The target was an acyl carrier protein from Clostridia, with the sequence: MSCADKVKELIAKQLNKPVADITEEKDVKVDLGADSLDVVDMIMSFEDEFGISVPDEEAVNIKTVGDIIKLIDEKASK

The starting nanobody, numbered sequentially along its chain, was: QVQLQESGGGLVQAGGSLRLSCAASGSISDFIKTGWYRQAPGKQRELLASIYRNGRTNYADSVKDRFTISRDNAKNTVYLQINSLKPEDTAVYYCNSLYIDYSGELESYWGQGTQVTVSS

All structures and effects on binding described here were computed, not measured.

The first variant combined Tyr52Phe and Tyr59Phe, both in CDR2. Following these replacements, the complex showed severely impaired predicted binding. Binder Tyr52 had rested against target Val40 and Met44 and hydrogen-bonded to Glu47, whereas binder Tyr59 only grazed target Ser53. The variant could not be placed reliably on the target. Phenylalanine keeps the ring of tyrosine but lacks its hydroxyl, so loss of the bond to Glu47 was a plausible cause, although the pair did not separate the two effects. The starting design remained the incumbent, the best design so far and the parent of the next variant.

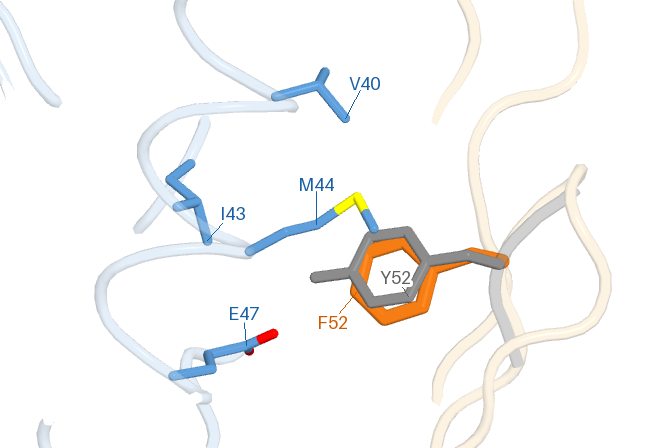
Tyr52Phe near target Val40, Ile43, Met44 and Glu47, with the old side chain in gray, the new one in orange and target residues in blue. Throughout, dashed lines are the polar contacts of just the one model drawn; the text counts only contacts that most of the models share.

Leu98Val, in CDR3, was expected to weaken the complex. Valine still lay against target Asp56, as leucine had. Elsewhere, binder Asn58 gained contact with target Glu47, but binder Arg56 lost its hydrogen bond to the backbone of target Met44. The shorter, β-branched side chain may have filled the space less well and let the binder shift. Leucine was retained.

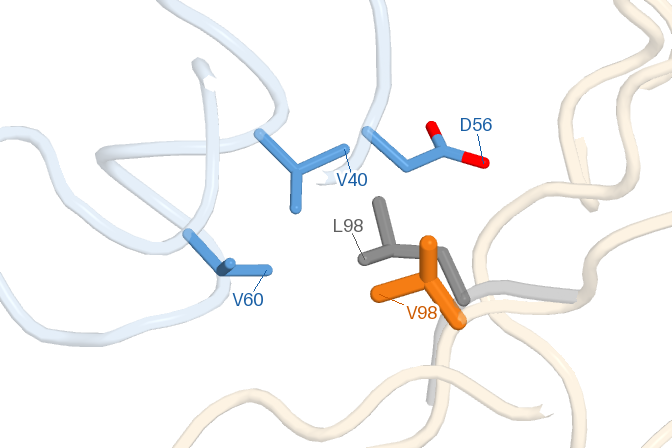
Leu98Val beside target Val40, Asp56 and Val60.

The Tyr52Ser variant was predicted to bind the target far worse, and no dependable arrangement of the complex emerged. Serine has a hydroxyl, but holds it close to the backbone, probably too far from target Glu47, and has no ring to cover Val40 and Met44. A hydroxyl alone was evidently no substitute for tyrosine, which stayed.

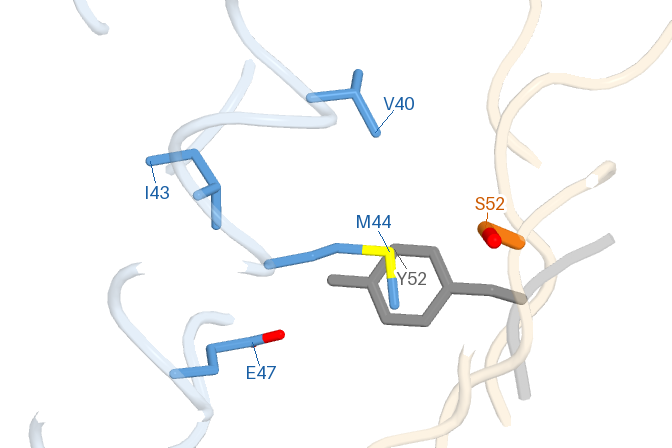
Tyr52Ser beside target Val40, Ile43, Met44 and Glu47.

The pairing of Arg56Tyr in CDR2 with Leu98Arg in CDR3 was classed as strongly reducing predicted affinity. Binder Arg56 had lain along target Met44, hydrogen-bonded to its backbone and formed a salt bridge with Asp48. Tyrosine could not supply that charge, while the second replacement put a long, charged chain where leucine had met target Asp56. With no trustworthy model of the complex, either could have been responsible, and both were dropped.

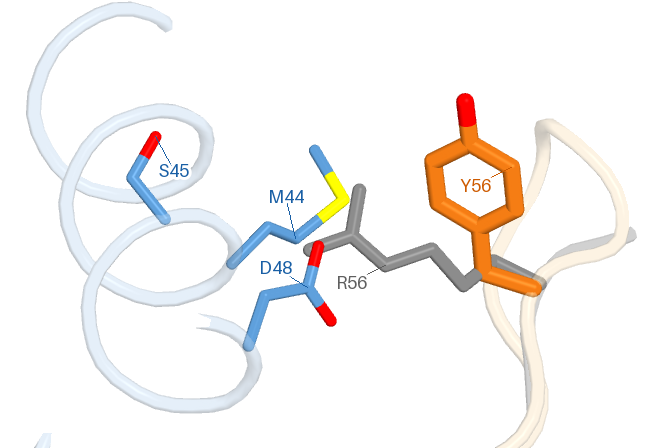
Arg56Tyr laid onto the earlier design's pose, with target Met44, Ser45 and Asp48.

Following Tyr59Asp, the complex showed essentially unchanged predicted binding. Aspartate brushed target Ser53 as lightly as tyrosine had, and framework Leu47 of the binder lost contact with target Val54. Tolerance of so different a side chain suggested that position 59 was peripheral, and pointed to Tyr52Phe as the likelier source of harm in the first variant. The incumbent stood.

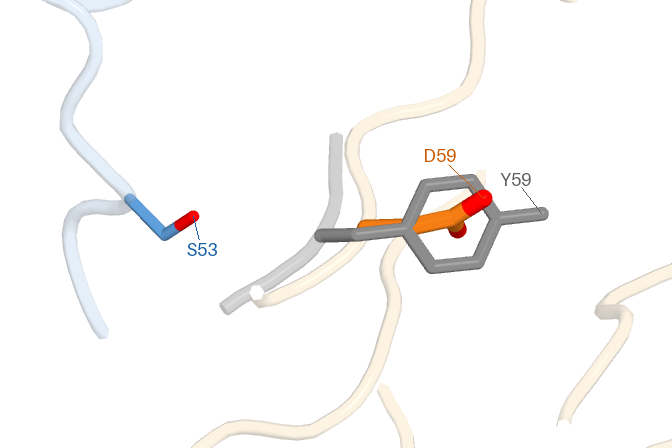
Tyr59Asp beside target Ser53.

Ser108Arg, in CDR3, was expected to weaken the complex greatly. The serine had made only glancing contact with target Asp56, and the arginine variant had no reliable bound structure. A positive charge might seem well suited to this acidic neighborhood, but arginine may simply have been too large for the space. It was rejected.

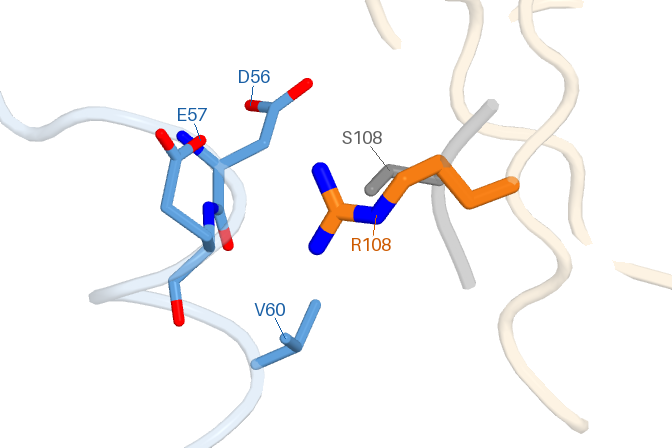
Ser108Arg near target Asp56, Glu57 and Val60.

The variant carrying Arg53Leu in CDR2 and Glu107Ser in CDR3 was predicted to bind about as well as the incumbent. Binder Arg53 had skimmed target Leu37, and leucine made no lasting contact in its place. Position 107 stayed at the fringe of target Val60 with either side chain. Neither charged residue appeared to contribute much, and neither replacement was adopted.

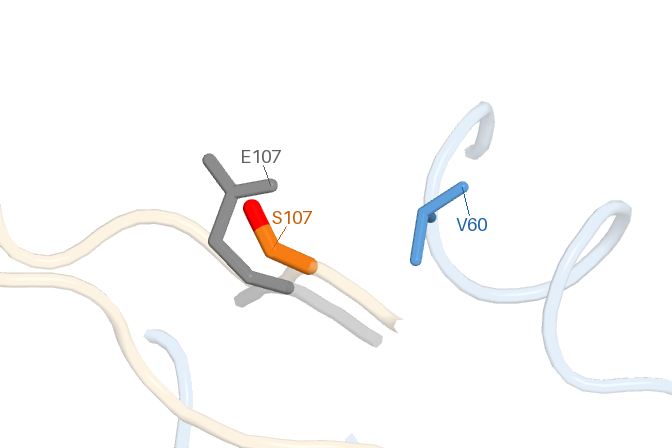
Glu107Ser beside target Val60.

Asn58Gln in CDR2, together with Ser108His, fell into the strongly affinity-reducing class in the predictions. Binder Asn58 had fitted against a target loop, hydrogen-bonding to Ser53 and to the backbone of Ile52. Glutamine carries the same amide one carbon farther out, which could have spoiled that geometry, and histidine again added bulk near target Asp56. The variant's position on the target was too uncertain to tell these explanations apart, and it was discarded.

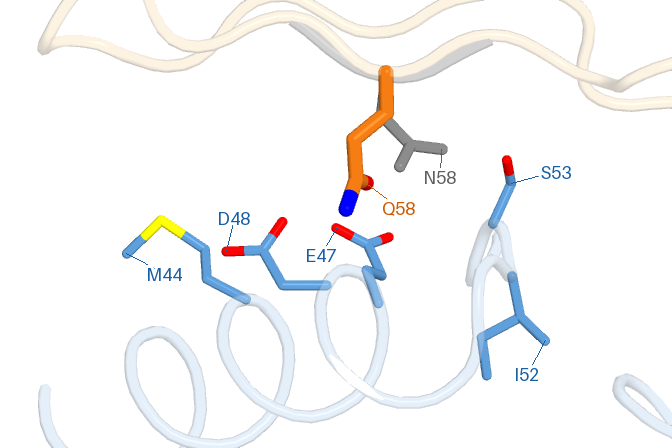
Asn58Gln laid onto the earlier design's pose, with target Met44, Glu47, Asp48, Ile52 and Ser53.

Following Tyr52Asp and the CDR3 replacement Glu105Leu, predicted binding was severely impaired, and no convincing complex was obtained. Aspartate removed the ring that had covered target Val40 and Met44 and brought a negative charge toward Glu47. Leucine could not keep the salt bridge between binder Glu105 and target Lys29. The change at position 52 could have sufficed, given the result with serine, so the value of that bridge remained unknown. Neither replacement was kept.

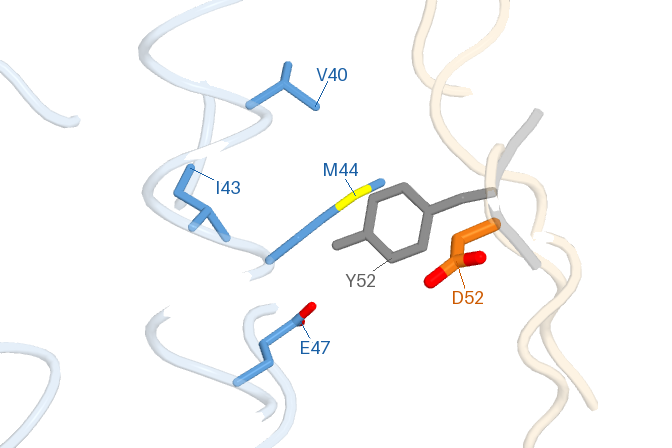
Tyr52Asp beside target Val40, Ile43, Met44 and Glu47.

Leu98Arg on its own was expected to weaken the complex greatly. Leucine's contact with target Asp56 gave way to a model with no settled binding mode. Taken with the valine result, this suggested a site that suited the size and shape of leucine, even beside an acidic residue. It also meant that the earlier double variant said little about Arg56Tyr. The incumbent was unchanged.

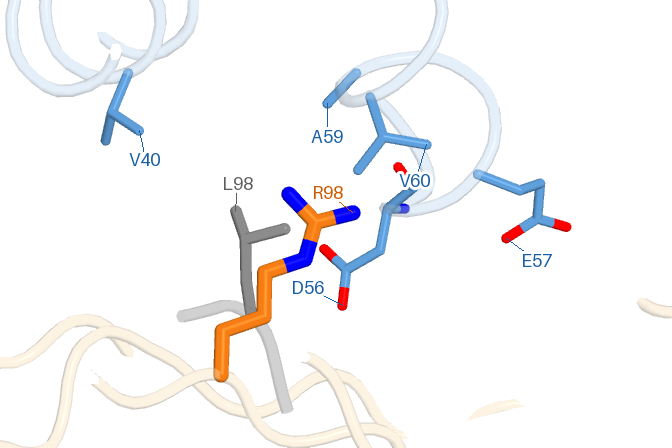
Leu98Arg laid onto the earlier design's pose, with target Val40, Asp56, Glu57, Ala59 and Val60.

The variant with Ile32Ala in CDR1 and Arg53Ser was predicted to bind about equally well. Alanine still reached target Val40, whereas serine gave up arginine's slight contact with target Leu37. Framework Trp110 of the binder gained a hydrogen bond to target Glu57, and binder Arg56 lost its bond to the Met44 backbone. These changes may have offset one another, and the pair was not carried forward.

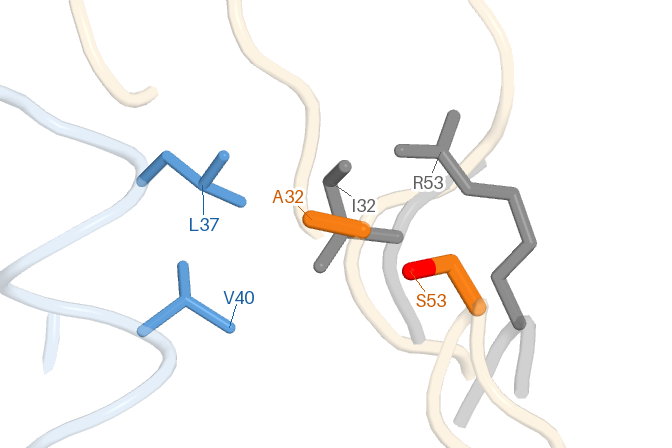
Ile32Ala and Arg53Ser near target Leu37 and Val40.

Asp30Arg, in CDR1, was classed as enhancing predicted affinity. Aspartate had made no consistent contact, and arginine just reached target Leu37. Binder Trp110 gained a hydrogen bond to target Glu57, while binder Leu47 and Asn58 lost their packing against target Val54 and Ser53, respectively. These small shifts did not clearly explain the gain, but exchanging a negative charge for a positive one may have favored association with an acidic target. This variant became the incumbent.

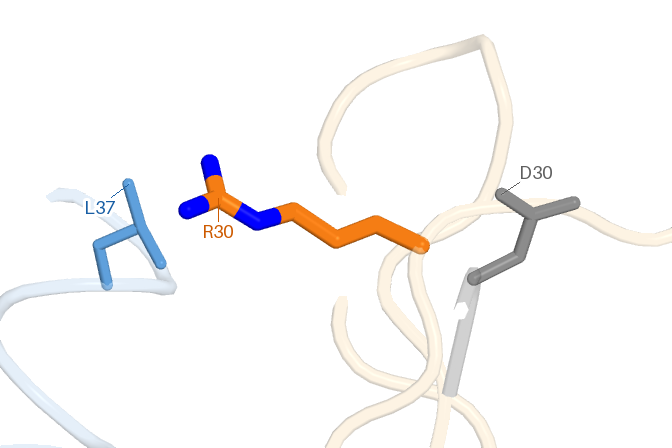
Asp30Arg beside target Leu37.

Following Arg53Ser and Ser108Asn, the complex showed improved predicted binding. Binder position 53 stayed clear of the target before and after. At position 108, serine had only skirted target Asp56, Glu57 and Val60, whereas asparagine settled against Val60. The backbone of binder Leu98 gained a hydrogen bond to target Asp56, and Trp110 lost its bond to Glu57. Asparagine perhaps filled a gap too small for arginine, although its effect was not isolated. Both replacements joined Asp30Arg in the incumbent.

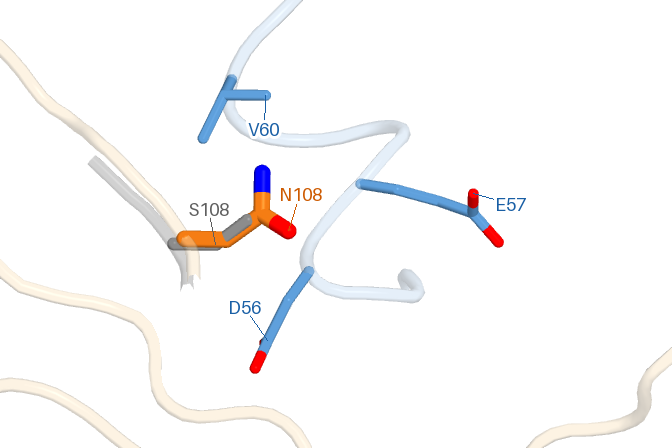
Ser108Asn beside target Asp56, Glu57 and Val60.

Arg56Lys combined with Leu106Lys in CDR3 was expected to weaken the complex greatly. In the incumbent, binder Arg56 lay on target Met44 and paired with Asp48, and binder Leu106 rested on target Val60. Lysine preserved the charge at position 56 but not the flat guanidinium group, and at 106 it brought a charge to a hydrophobic contact. Either might explain why no credible complex was found. Both were set aside.

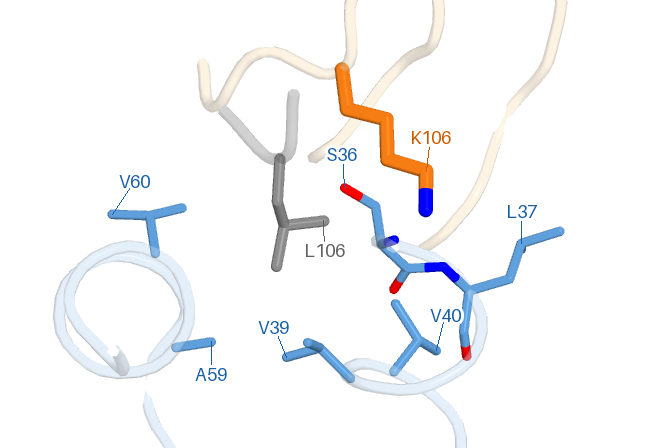
Leu106Lys laid onto the earlier design's pose, with target Ser36, Leu37, Val39, Val40, Ala59 and Val60.

The variant with Ile28Val and Gly35Ser, both in CDR1, was predicted to bind better. Neither residue at position 28 engaged the target. Gly35 had been only marginally in contact with target Asp56, but serine hydrogen-bonded to it, as now did framework Tyr37 of the binder. Binder Leu106 gained contact with target Val40, and Trp110 recovered its bond to Glu57. In exchange, binder Lys33 lost a salt bridge with target Glu47, Tyr37 left target Pro55, and Leu98 lost its backbone bond to Asp56. A small hydroxyl donor beside a carboxylate offered a reasonable explanation, though Gly35Ser was not tested alone. The variant became the incumbent.

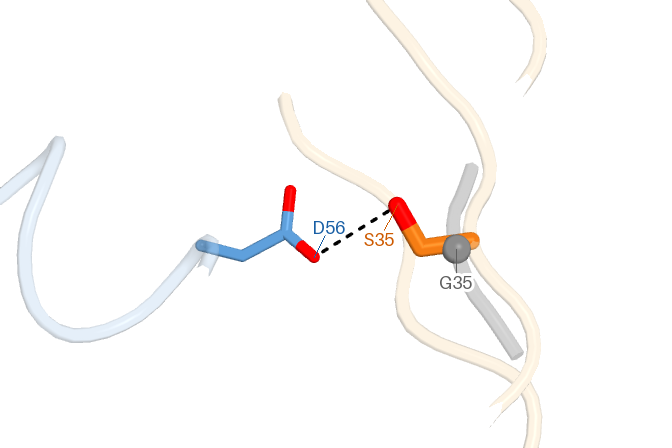
Gly35Ser beside target Asp56.

Tyr52Phe, made alone in this background, was classed as strongly reducing predicted affinity. The ring still lay on target Met44, but the hydrogen bond to Glu47 was gone. Binder Lys33 and Arg56 also lost their bonds to the backbones of target Val54 and Met44, respectively, and binder Leu47 lost contact with target Pro55. The single hydroxyl thus appeared to help hold the surrounding interface in register, and tyrosine was retained.

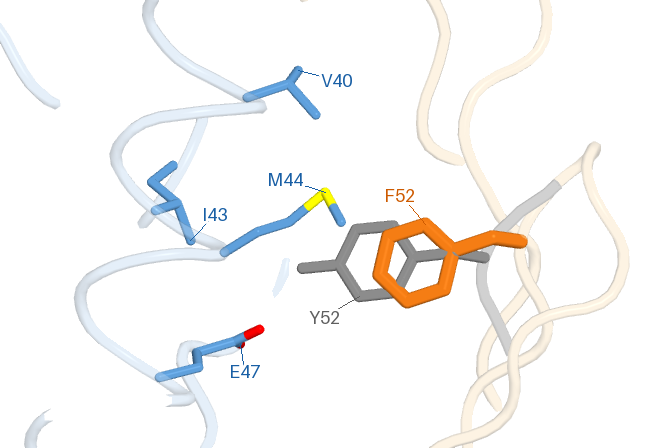
Tyr52Phe beside target Val40, Ile43, Met44 and Glu47.

Following Asn58Thr and Leu106Gln, predicted binding was severely impaired. In the incumbent, binder Asn58 hydrogen-bonded to target Glu47, while binder Leu106 covered target Val40 and Val60 and bonded through its backbone to Ser36. Threonine may have been too short to reach Glu47, and glutamine too polar for the valines. The bound arrangement was too uncertain to distinguish the two, and the incumbent stood.

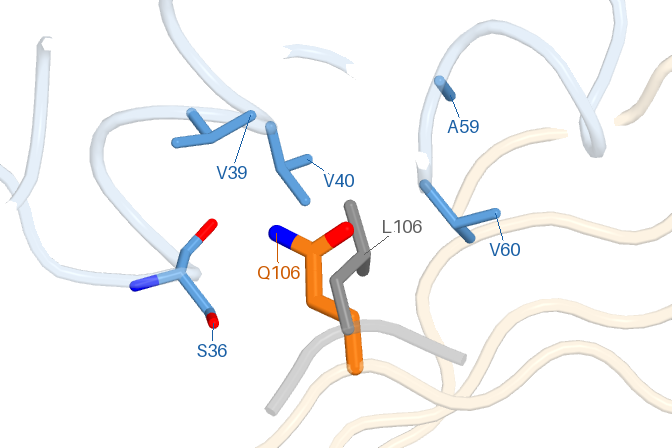
Leu106Gln laid onto the earlier design's pose, with target Ser36, Val39, Val40, Ala59 and Val60.

The best design overall carried Ile28Val, Asp30Arg, Gly35Ser, Arg53Ser and Ser108Asn. It had a confidently modelled interface and was predicted to bind far better than the starting nanobody. Its sequence was: QVQLQESGGGLVQAGGSLRLSCAASGSVSRFIKTSWYRQAPGKQRELLASIYSNGRTNYADSVKDRFTISRDNAKNTVYLQINSLKPEDTAVYYCNSLYIDYSGELENYWGQGTQVTVSS

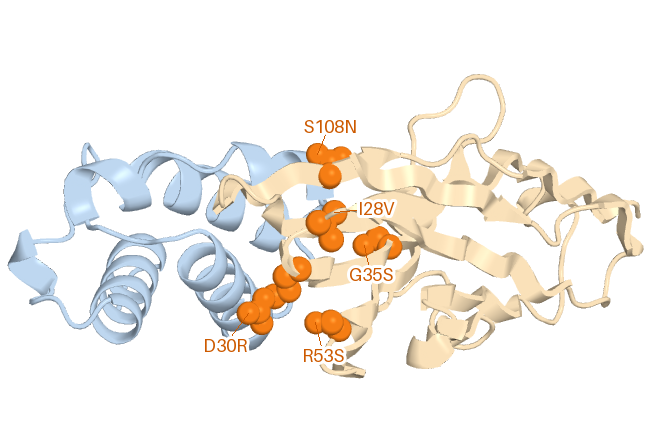
The whole final complex, with the target in pale blue, the binder in pale orange and the side chains that differ from the start as orange spheres.

The predictions favored a binder that covered the target's hydrophobic helical surface while supplying partners for the acidic residues around it. Binder position 52 needed tyrosine, with its ring on target Met44 and its hydroxyl at Glu47. Beside it, binder Arg56 paired with target Glu47 and Asp48, and Asn58 bonded to Glu47. Binder Ile32, Ile100 and Leu106 provided nonpolar cover for target Leu37, Val40 and Val60. The support for Arg56, Asn58 and Leu106 was less direct, since they were replaced only in pairs.

Around target Asp56, the models favored a close fit: a salt bridge from binder Lys33, hydrogen bonds from Ser35 and Tyr37, leucine at 98 and a compact polar residue such as asparagine at 108. Arginine was preferred to aspartate at the edge, at position 30, and binder positions 53, 59 and 107 appeared permissive. The changes to avoid were removing the ring or hydroxyl of Tyr52, shortening Leu98, probably making position 106 polar, and placing arginine at 98 or 108, where a nearby negative charge was not enough to make it favorable.